How can a small helical binder grip a surface where greasy side chains lie among charged ones? The site on bacterial thiamine-phosphate synthase poses this problem, mixing leucine, valine and isoleucine with arginines and acidic residues. All structures and binding effects here are computed rather than measured, so experiments might disagree.

Target sequence: MTGRAGTVGAGWRDPARLQQALKLYVVTDERPDGEALLPIVERAIAGGATAVQLRRKQELGRRFVELGRALRELTRRAGVLFFINDRVDVAAIVDADGVHVGQDDISCRDARRLLGPEKVIGVSAETVEEAVAAELDGADYLGVGAVYPTQSKPDAGFTGLDGLTEIVRSVRIPVVAIGGIGLANAGEPMRCGASGIAVVSAVMSAPDPEAAARALRSRVDAERS

Starting binder, with two helices facing the site: SDDDDEEIARLIDRAIRLLERRERAEESGDEEEADRARRANIAVLLRLARRRAERERRRRARQ

Folding the sequences together gives this model.
Amino acid sequence: MTGRAGTVGAGWRDPARLQQALKLYVVTDERPDGEALLPIVERAIAGGATAVQLRRKQELGRRFVELGRALRELTRRAGVLFFINDRVDVAAIVDADGVHVGQDDISCRDARRLLGPEKVIGVSAETVEEAVAAELDGADYLGVGAVYPTQSKPDAGFTGLDGLTEIVRSVRIPVVAIGGIGLANAGEPMRCGASGIAVVSAVMSAPDPEAAARALRSRVDAERS
Amino acid sequence: SDDDDEEIARLIDRAIRLLERRERAEESGDEEEADRARRANIAVLLRLARRRAERERRRRARQ
């Protein structure tokens, strides 16, 4: 049994610990029955997911909180990082490990004020300018994409591998690559210096999410060796 | 302590109620009510963050 990255007692905001926890970052998809996410996420964790983000653009109110609580319990038991997308209020309510926000959402500084000093805040960035600004605003990590063309988020900007490389070189905080990533291309973002990859359909829509997560994790681990 | 856990639980319950209040106001198009609920919830969330940080500090001090 290998020891954990980072020092004993270090919080999730410790850079070494965070970098290890971002290796395989699974973002949930937009399926109508949110409860159907739970068994899929459980399989993804069994396969080696190190972080999970609940992303529900259509879910509001108590139902979002209930789903978030269920995922919080699942991820807490497994020692897996848990994020809520956009909804700082839900993240606070369910005691997620942090929040991930975009350029049009609450600022990193304001999210920090609402969540306190212990929570992890990730920020989406598509350009060097956005990445540097987010780091200065106190982000703990960046989600950078889209790295490859993707149908999952049609209005998302395009960063590409060259943009990813430029961003990694421009900041000191960990970068998670996202957008069009699956098993066939997972190694490329890692070679650009990303700390990890974020995937949606490659795991959430896989016939066997556990096997899919395991294959992706093995590829990520191979590039980090 | 048990007192920390009880206050945190009360703050969480209030935050959920304010989230629901905001949601109802948004669904009915009542922007003023939605804004009132939002501001009240910001205050609750700030207090929640402080109480959680205090509880964590006390837990570490016992170890």

What happens on changing the binder's alanine 49, which rests against target Leu115, to asparagine? The predicted gain is large, making this mutant the current lead. Asn49 keeps that contact and hydrogen-bonds to the backbone of target Leu114, while binder Arg22 pairs with target Asp89 but nears the like-charged Arg87. A longer side chain probably reaches this helix end better than alanine does.

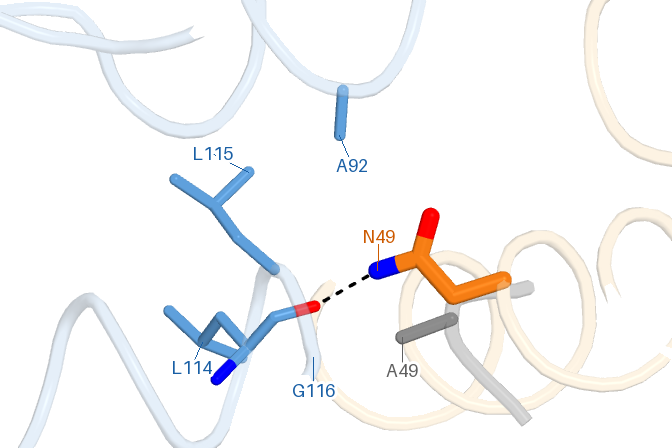
Alanine 49 to asparagine near target Leu114 and Leu115, with the old side chain gray, the new one orange and target residues blue. Each close-up shows one of several predicted models, with close polar atoms joined by dashes; the text follows the consensus of the predictions, so the two can differ.

How does the binder respond to isoleucine 16 to aspartate, glutamate 23 to leucine, leucine 46 to valine and asparagine 49 to leucine? On the target, Ile16 touches Arg62, Val65 and Ile93; Glu23 meets Leu60, Gly61 and Arg87; Leu46 touches Leu114; and Asn49 engages Leu114 and Leu115. Predicted binding is far weaker, with no reliable placement. Burying a charge while removing polar bonds could be responsible, but the effects are inseparable.

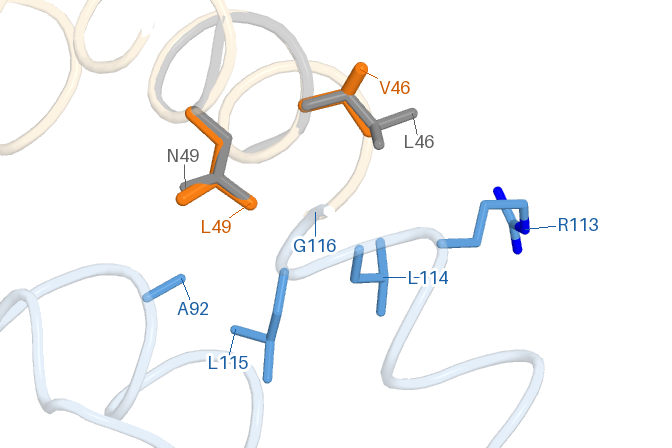
Asparagine 49 to leucine and leucine 46 to valine, overlaid on the earlier pose near target Arg113, Leu114 and Leu115.

What about arginine 52 to tyrosine, where the arginine pairs with target Asp95 and bonds to the backbone of Ala92 and Ile93? The modelled interface deteriorates sharply. Tyr52 still touches Asp95 and bonds to Ile93, but a neutral ring cannot form the salt bridge, which likely explains the loss.

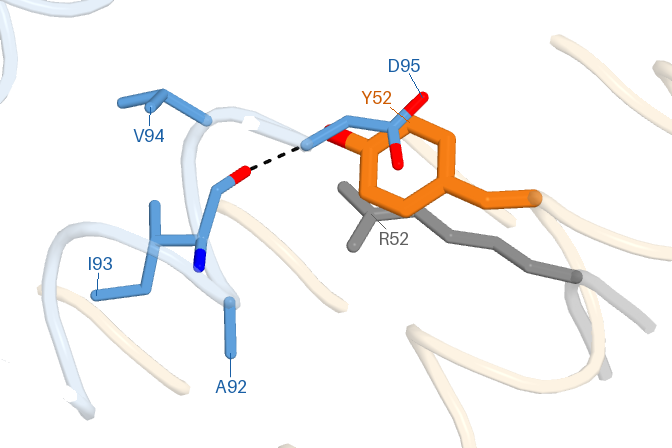
Arginine 52 to tyrosine beside target Ala92, Ile93 and Asp95.

Where do isoleucine 12 to alanine, isoleucine 16 to leucine, arginine 22 to threonine and alanine 53 to glutamine take the design? Ile12 grazes target Arg69 and Ile93, Ile16 touches Arg62, Val65 and Ile93, Arg22 sits by Asp89 and Arg87, and Ala53 has no lasting partner. Predicted affinity increases, and all four are carried forward. Leu16 retains target Arg62 and Val65, Gln53 reaches Pro117, and binder Asp13 and Arg60 pair with target Arg69 and Glu118. Thr22 gives up a salt bridge but also a repulsion. Any of these may contribute.

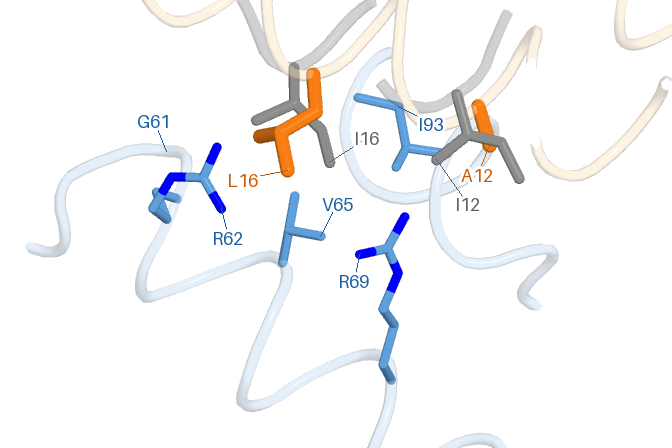
Isoleucine 16 to leucine and isoleucine 12 to alanine near target Arg62, Val65, Arg69 and Ile93.

What follows from leucine 16 to asparagine with glutamate 27 to aspartate? Leu16 lies against target Arg62 and Val65, while Glu27 has no regular contact. A large predicted loss results. Asn16 only brushes the target, and binder Glu20 loses its salt bridge to target Arg62. A polar amide may suit this greasy patch poorly, though Asp27 could share the blame.

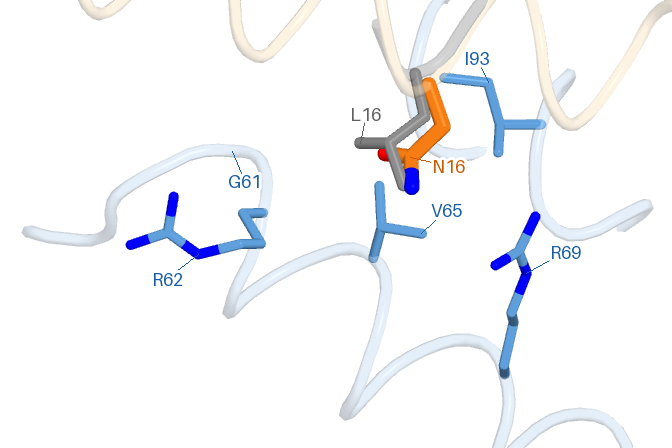
Leucine 16 to asparagine near target Arg62, Val65 and Ile93.

How does a mutant fare with alanine 12 to phenylalanine, leucine 16 to tyrosine, glutamate 27 to tryptophan and leucine 45 to histidine? Ala12 skims target Arg69 and Ile93, Leu16 touches Arg62 and Val65, Glu27 is free, and Leu45 meets Asp89. The set is computed to be very unfavorable. No dependable binding arrangement emerges, perhaps because the rings crowd the interface.

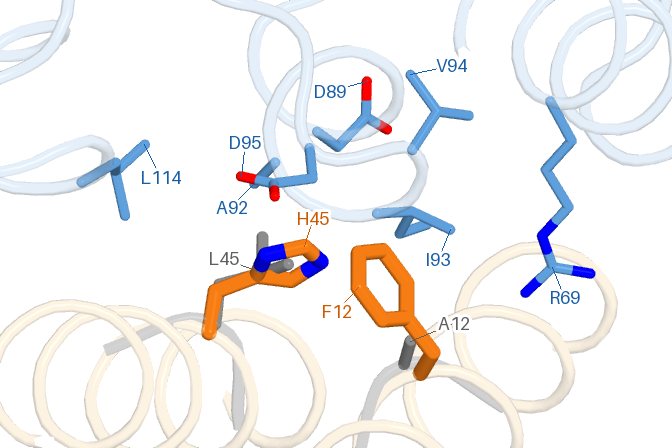
Leucine 45 to histidine and alanine 12 to phenylalanine, overlaid on the earlier pose near target Arg69, Asp89 and Ile93.

What comes of asparagine 41 to lysine and glutamate 56 to alanine, at positions without steady target contacts? The modelled interface improves, and this mutant becomes the current lead. Lys41 forms a salt bridge with target Asp89, and Ala56 lightly touches Glu118. Both the new charge pair and the removal of an acid near Glu118 plausibly help.

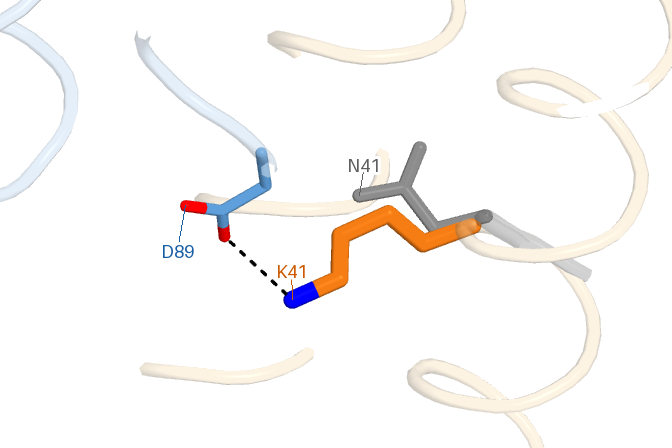
Asparagine 41 to lysine beside target Asp89.

What is the effect of alanine 15 to phenylalanine, leucine 19 to tyrosine, arginine 52 to histidine and glutamine 53 to valine? The original residues contact target Ile93, Gly61, Ala92 with Asp95, and Pro117, respectively. Predicted affinity decreases steeply, and the binder finds no convincing position. Added bulk and the missing arginine are both possible causes.

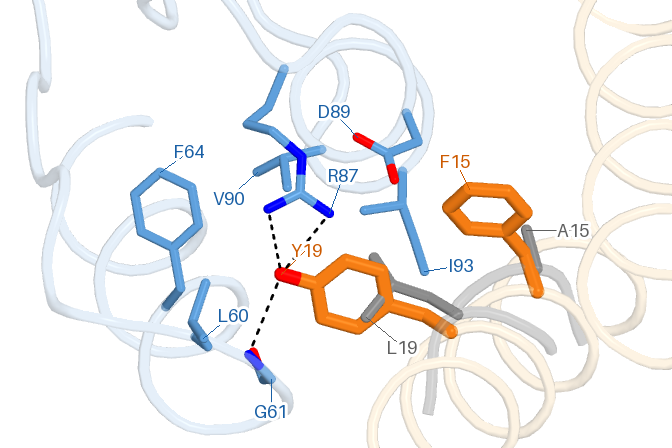
Leucine 19 to tyrosine and alanine 15 to phenylalanine near target Gly61, Val90 and Ile93.

How about asparagine 49 to valine, now that the asparagine bonds to the backbone of target Arg113? Predicted binding is essentially unchanged, and the current lead keeps asparagine. Val49 nestles against target Leu115, suggesting that hydrophobic packing can substitute for the hydrogen bond.

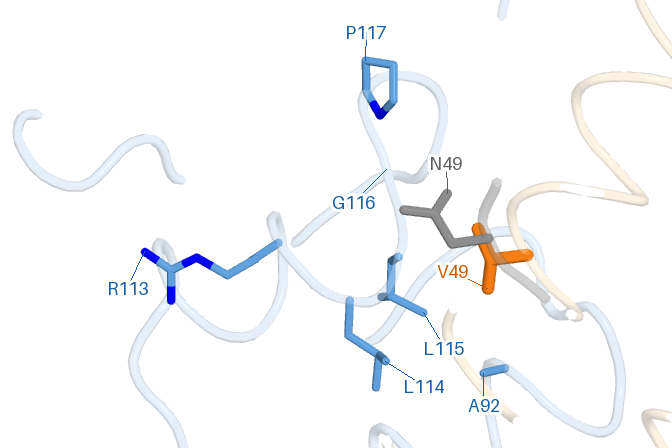
Asparagine 49 to valine near target Arg113, Leu114 and Leu115.

What results from aspartate 13 to arginine, leucine 16 to valine, asparagine 49 to tryptophan and arginine 52 to leucine? Asp13 pairs with target Arg69, Leu16 touches Arg62 and Val65, Asn49 bonds to Arg113, and Arg52 holds Ala92 and Asp95. The predicted loss is severe, leaving no trustworthy complex. Removing two salt bridges and facing target Arg69 with a positive charge may contribute.

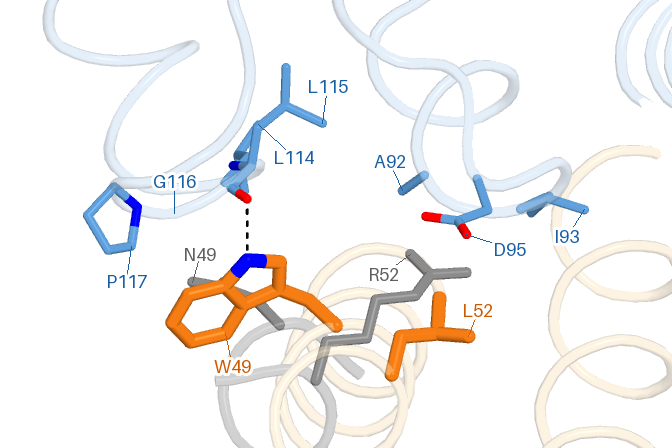
Asparagine 49 to tryptophan and arginine 52 to leucine near target Asp95, Leu114 and Leu115.

How do aspartate 13 to glutamate, alanine 15 to leucine, leucine 19 to arginine and glutamate 20 to leucine play out? These positions meet target Arg69, Ile93, Gly61 and Arg62, respectively. The modelled interface deteriorates greatly. Glu13 bridges target Arg62 and Arg69, and Leu15 still touches Ile93. Arg19 pairs with target Asp89 but approaches Arg87, and Leu20 forfeits its salt bridge; these costs may outweigh the new contacts.

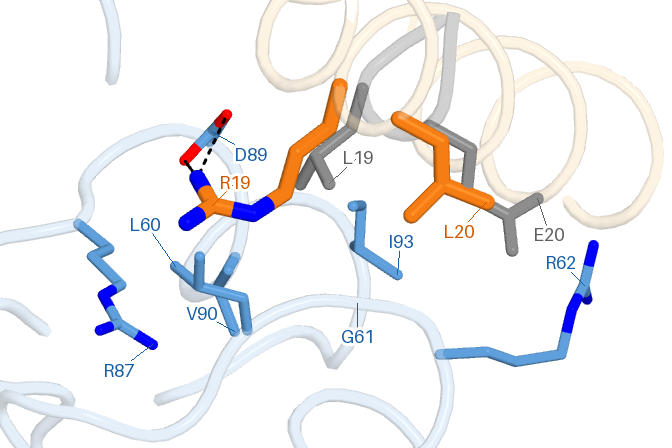
Leucine 19 to arginine and glutamate 20 to leucine near target Arg62, Arg87 and Asp89.

What does arginine 52 to tyrosine do in the current lead, where the arginine engages target Ala92 and Asp95? It is computed to be unfavorable. Tyr52 bonds to the backbone of target Ile93, but the Asp95 salt bridge disappears again, as does that between binder Asp13 and target Arg69. This position appears to need its positive charge.

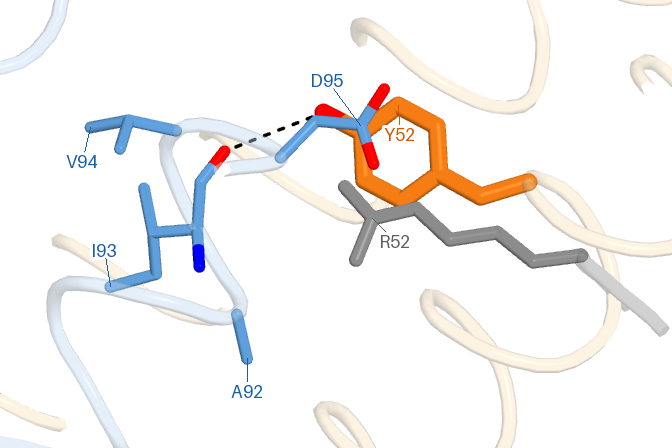
Arginine 52 to tyrosine near target Ile93 and Asp95.

What if the binder takes aspartate 13 to glutamate and leucine 19 to phenylalanine, at its contacts with target Arg69 and Gly61? Predicted binding is much weaker. Glu13 keeps the salt bridge, and Phe19 spreads across target Gly61, Val65, Asp89, Val90 and Ile93, while binder Glu23 loses its bond to Gly61 and Lys41 nears target Arg87. The ring may displace its neighbors, though Glu13 cannot be excluded as a cause.

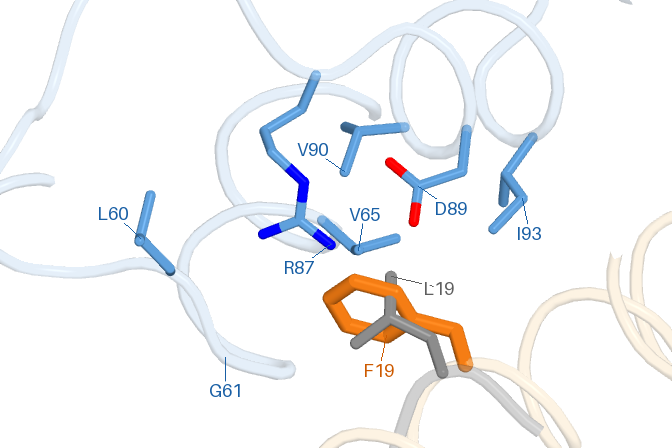
Leucine 19 to phenylalanine among target Gly61, Val65, Val90 and Ile93.

What happens with aspartate 13 to glutamate, leucine 19 to arginine, lysine 41 to alanine and alanine 56 to phenylalanine? The old residues meet target Arg69, Gly61, Asp89 and, faintly, Glu118. Predicted affinity decreases markedly. Arg19 takes over target Asp89 but lies near Arg87, Glu13 merely grazes Arg69, and Phe56 covers Glu118, which loses binder Arg60. Poorer charge pairing is a plausible reason.

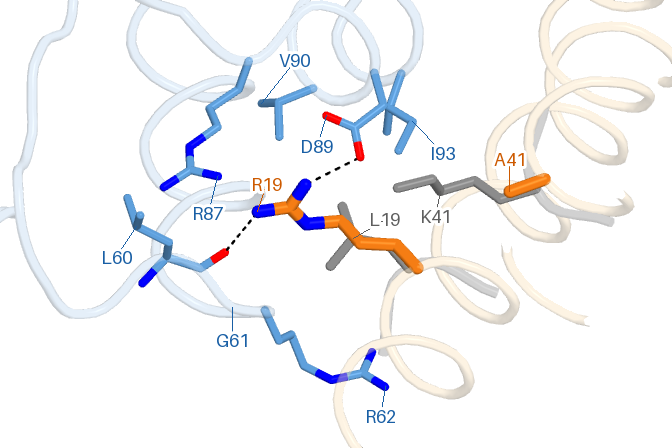
Leucine 19 to arginine and lysine 41 to alanine near target Arg87 and Asp89.

And leucine 16 to alanine, where the leucine touches target Arg62 and Val65? The modelled interface holds about level, so leucine stays. Ala16 and binder Leu19 both settle against target Ile93, which may compensate for the lost bulk.

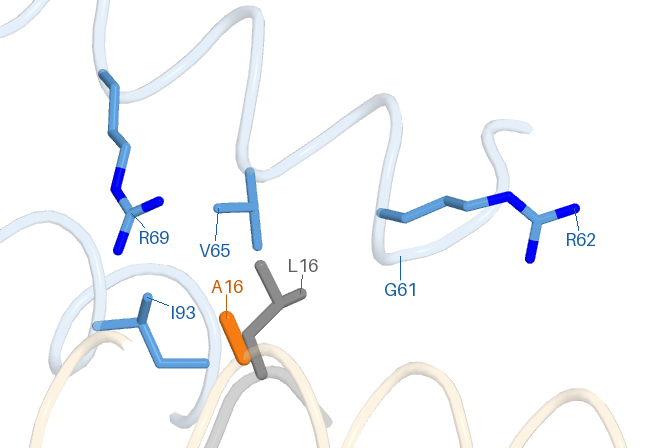
Leucine 16 to alanine near target Arg62, Val65 and Ile93.

The best design overall, with much stronger predicted binding than the start, carries Ala12, Leu16, Thr22, Lys41, Asn49, Gln53 and Ala56: SDDDDEEIARLADRALRLLERTERAEESGDEEEADRARRAKIAVLLRLNRRRQERARRRRARQ

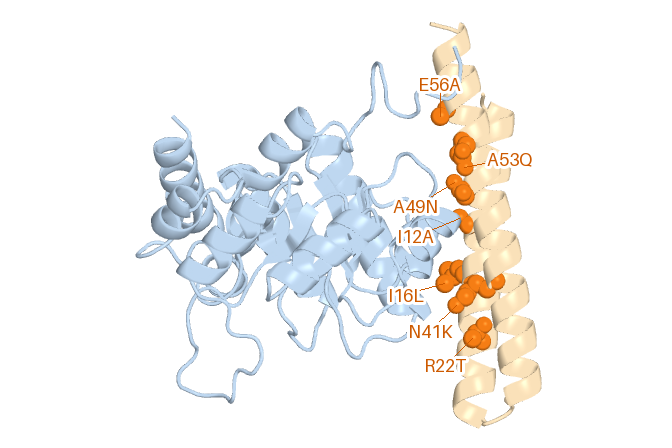
The final complex, with the target pale blue, the binder pale orange and side chains that differ from the start as orange spheres.

The predictions favor modest nonpolar side chains at binder positions 15, 16 and 19, over target Ile93, Val65 and Gly61, with leucines 45 and 46 against target Leu114. Position 49 accepts asparagine or valine. Around this core they favor complementary charges: binder Asp13, Glu20 and Glu23 facing target Arg69, Arg62 and Arg87, and binder Lys41, Arg52 and Arg60 facing target Asp89, Asp95 and Glu118. The clearest evidence comes from the single replacements at 49 and 52, where alanine and tyrosine, respectively, are best avoided. Combined replacements argue more tentatively against polar residues at 16, aromatic rings in the core and arginine at 19.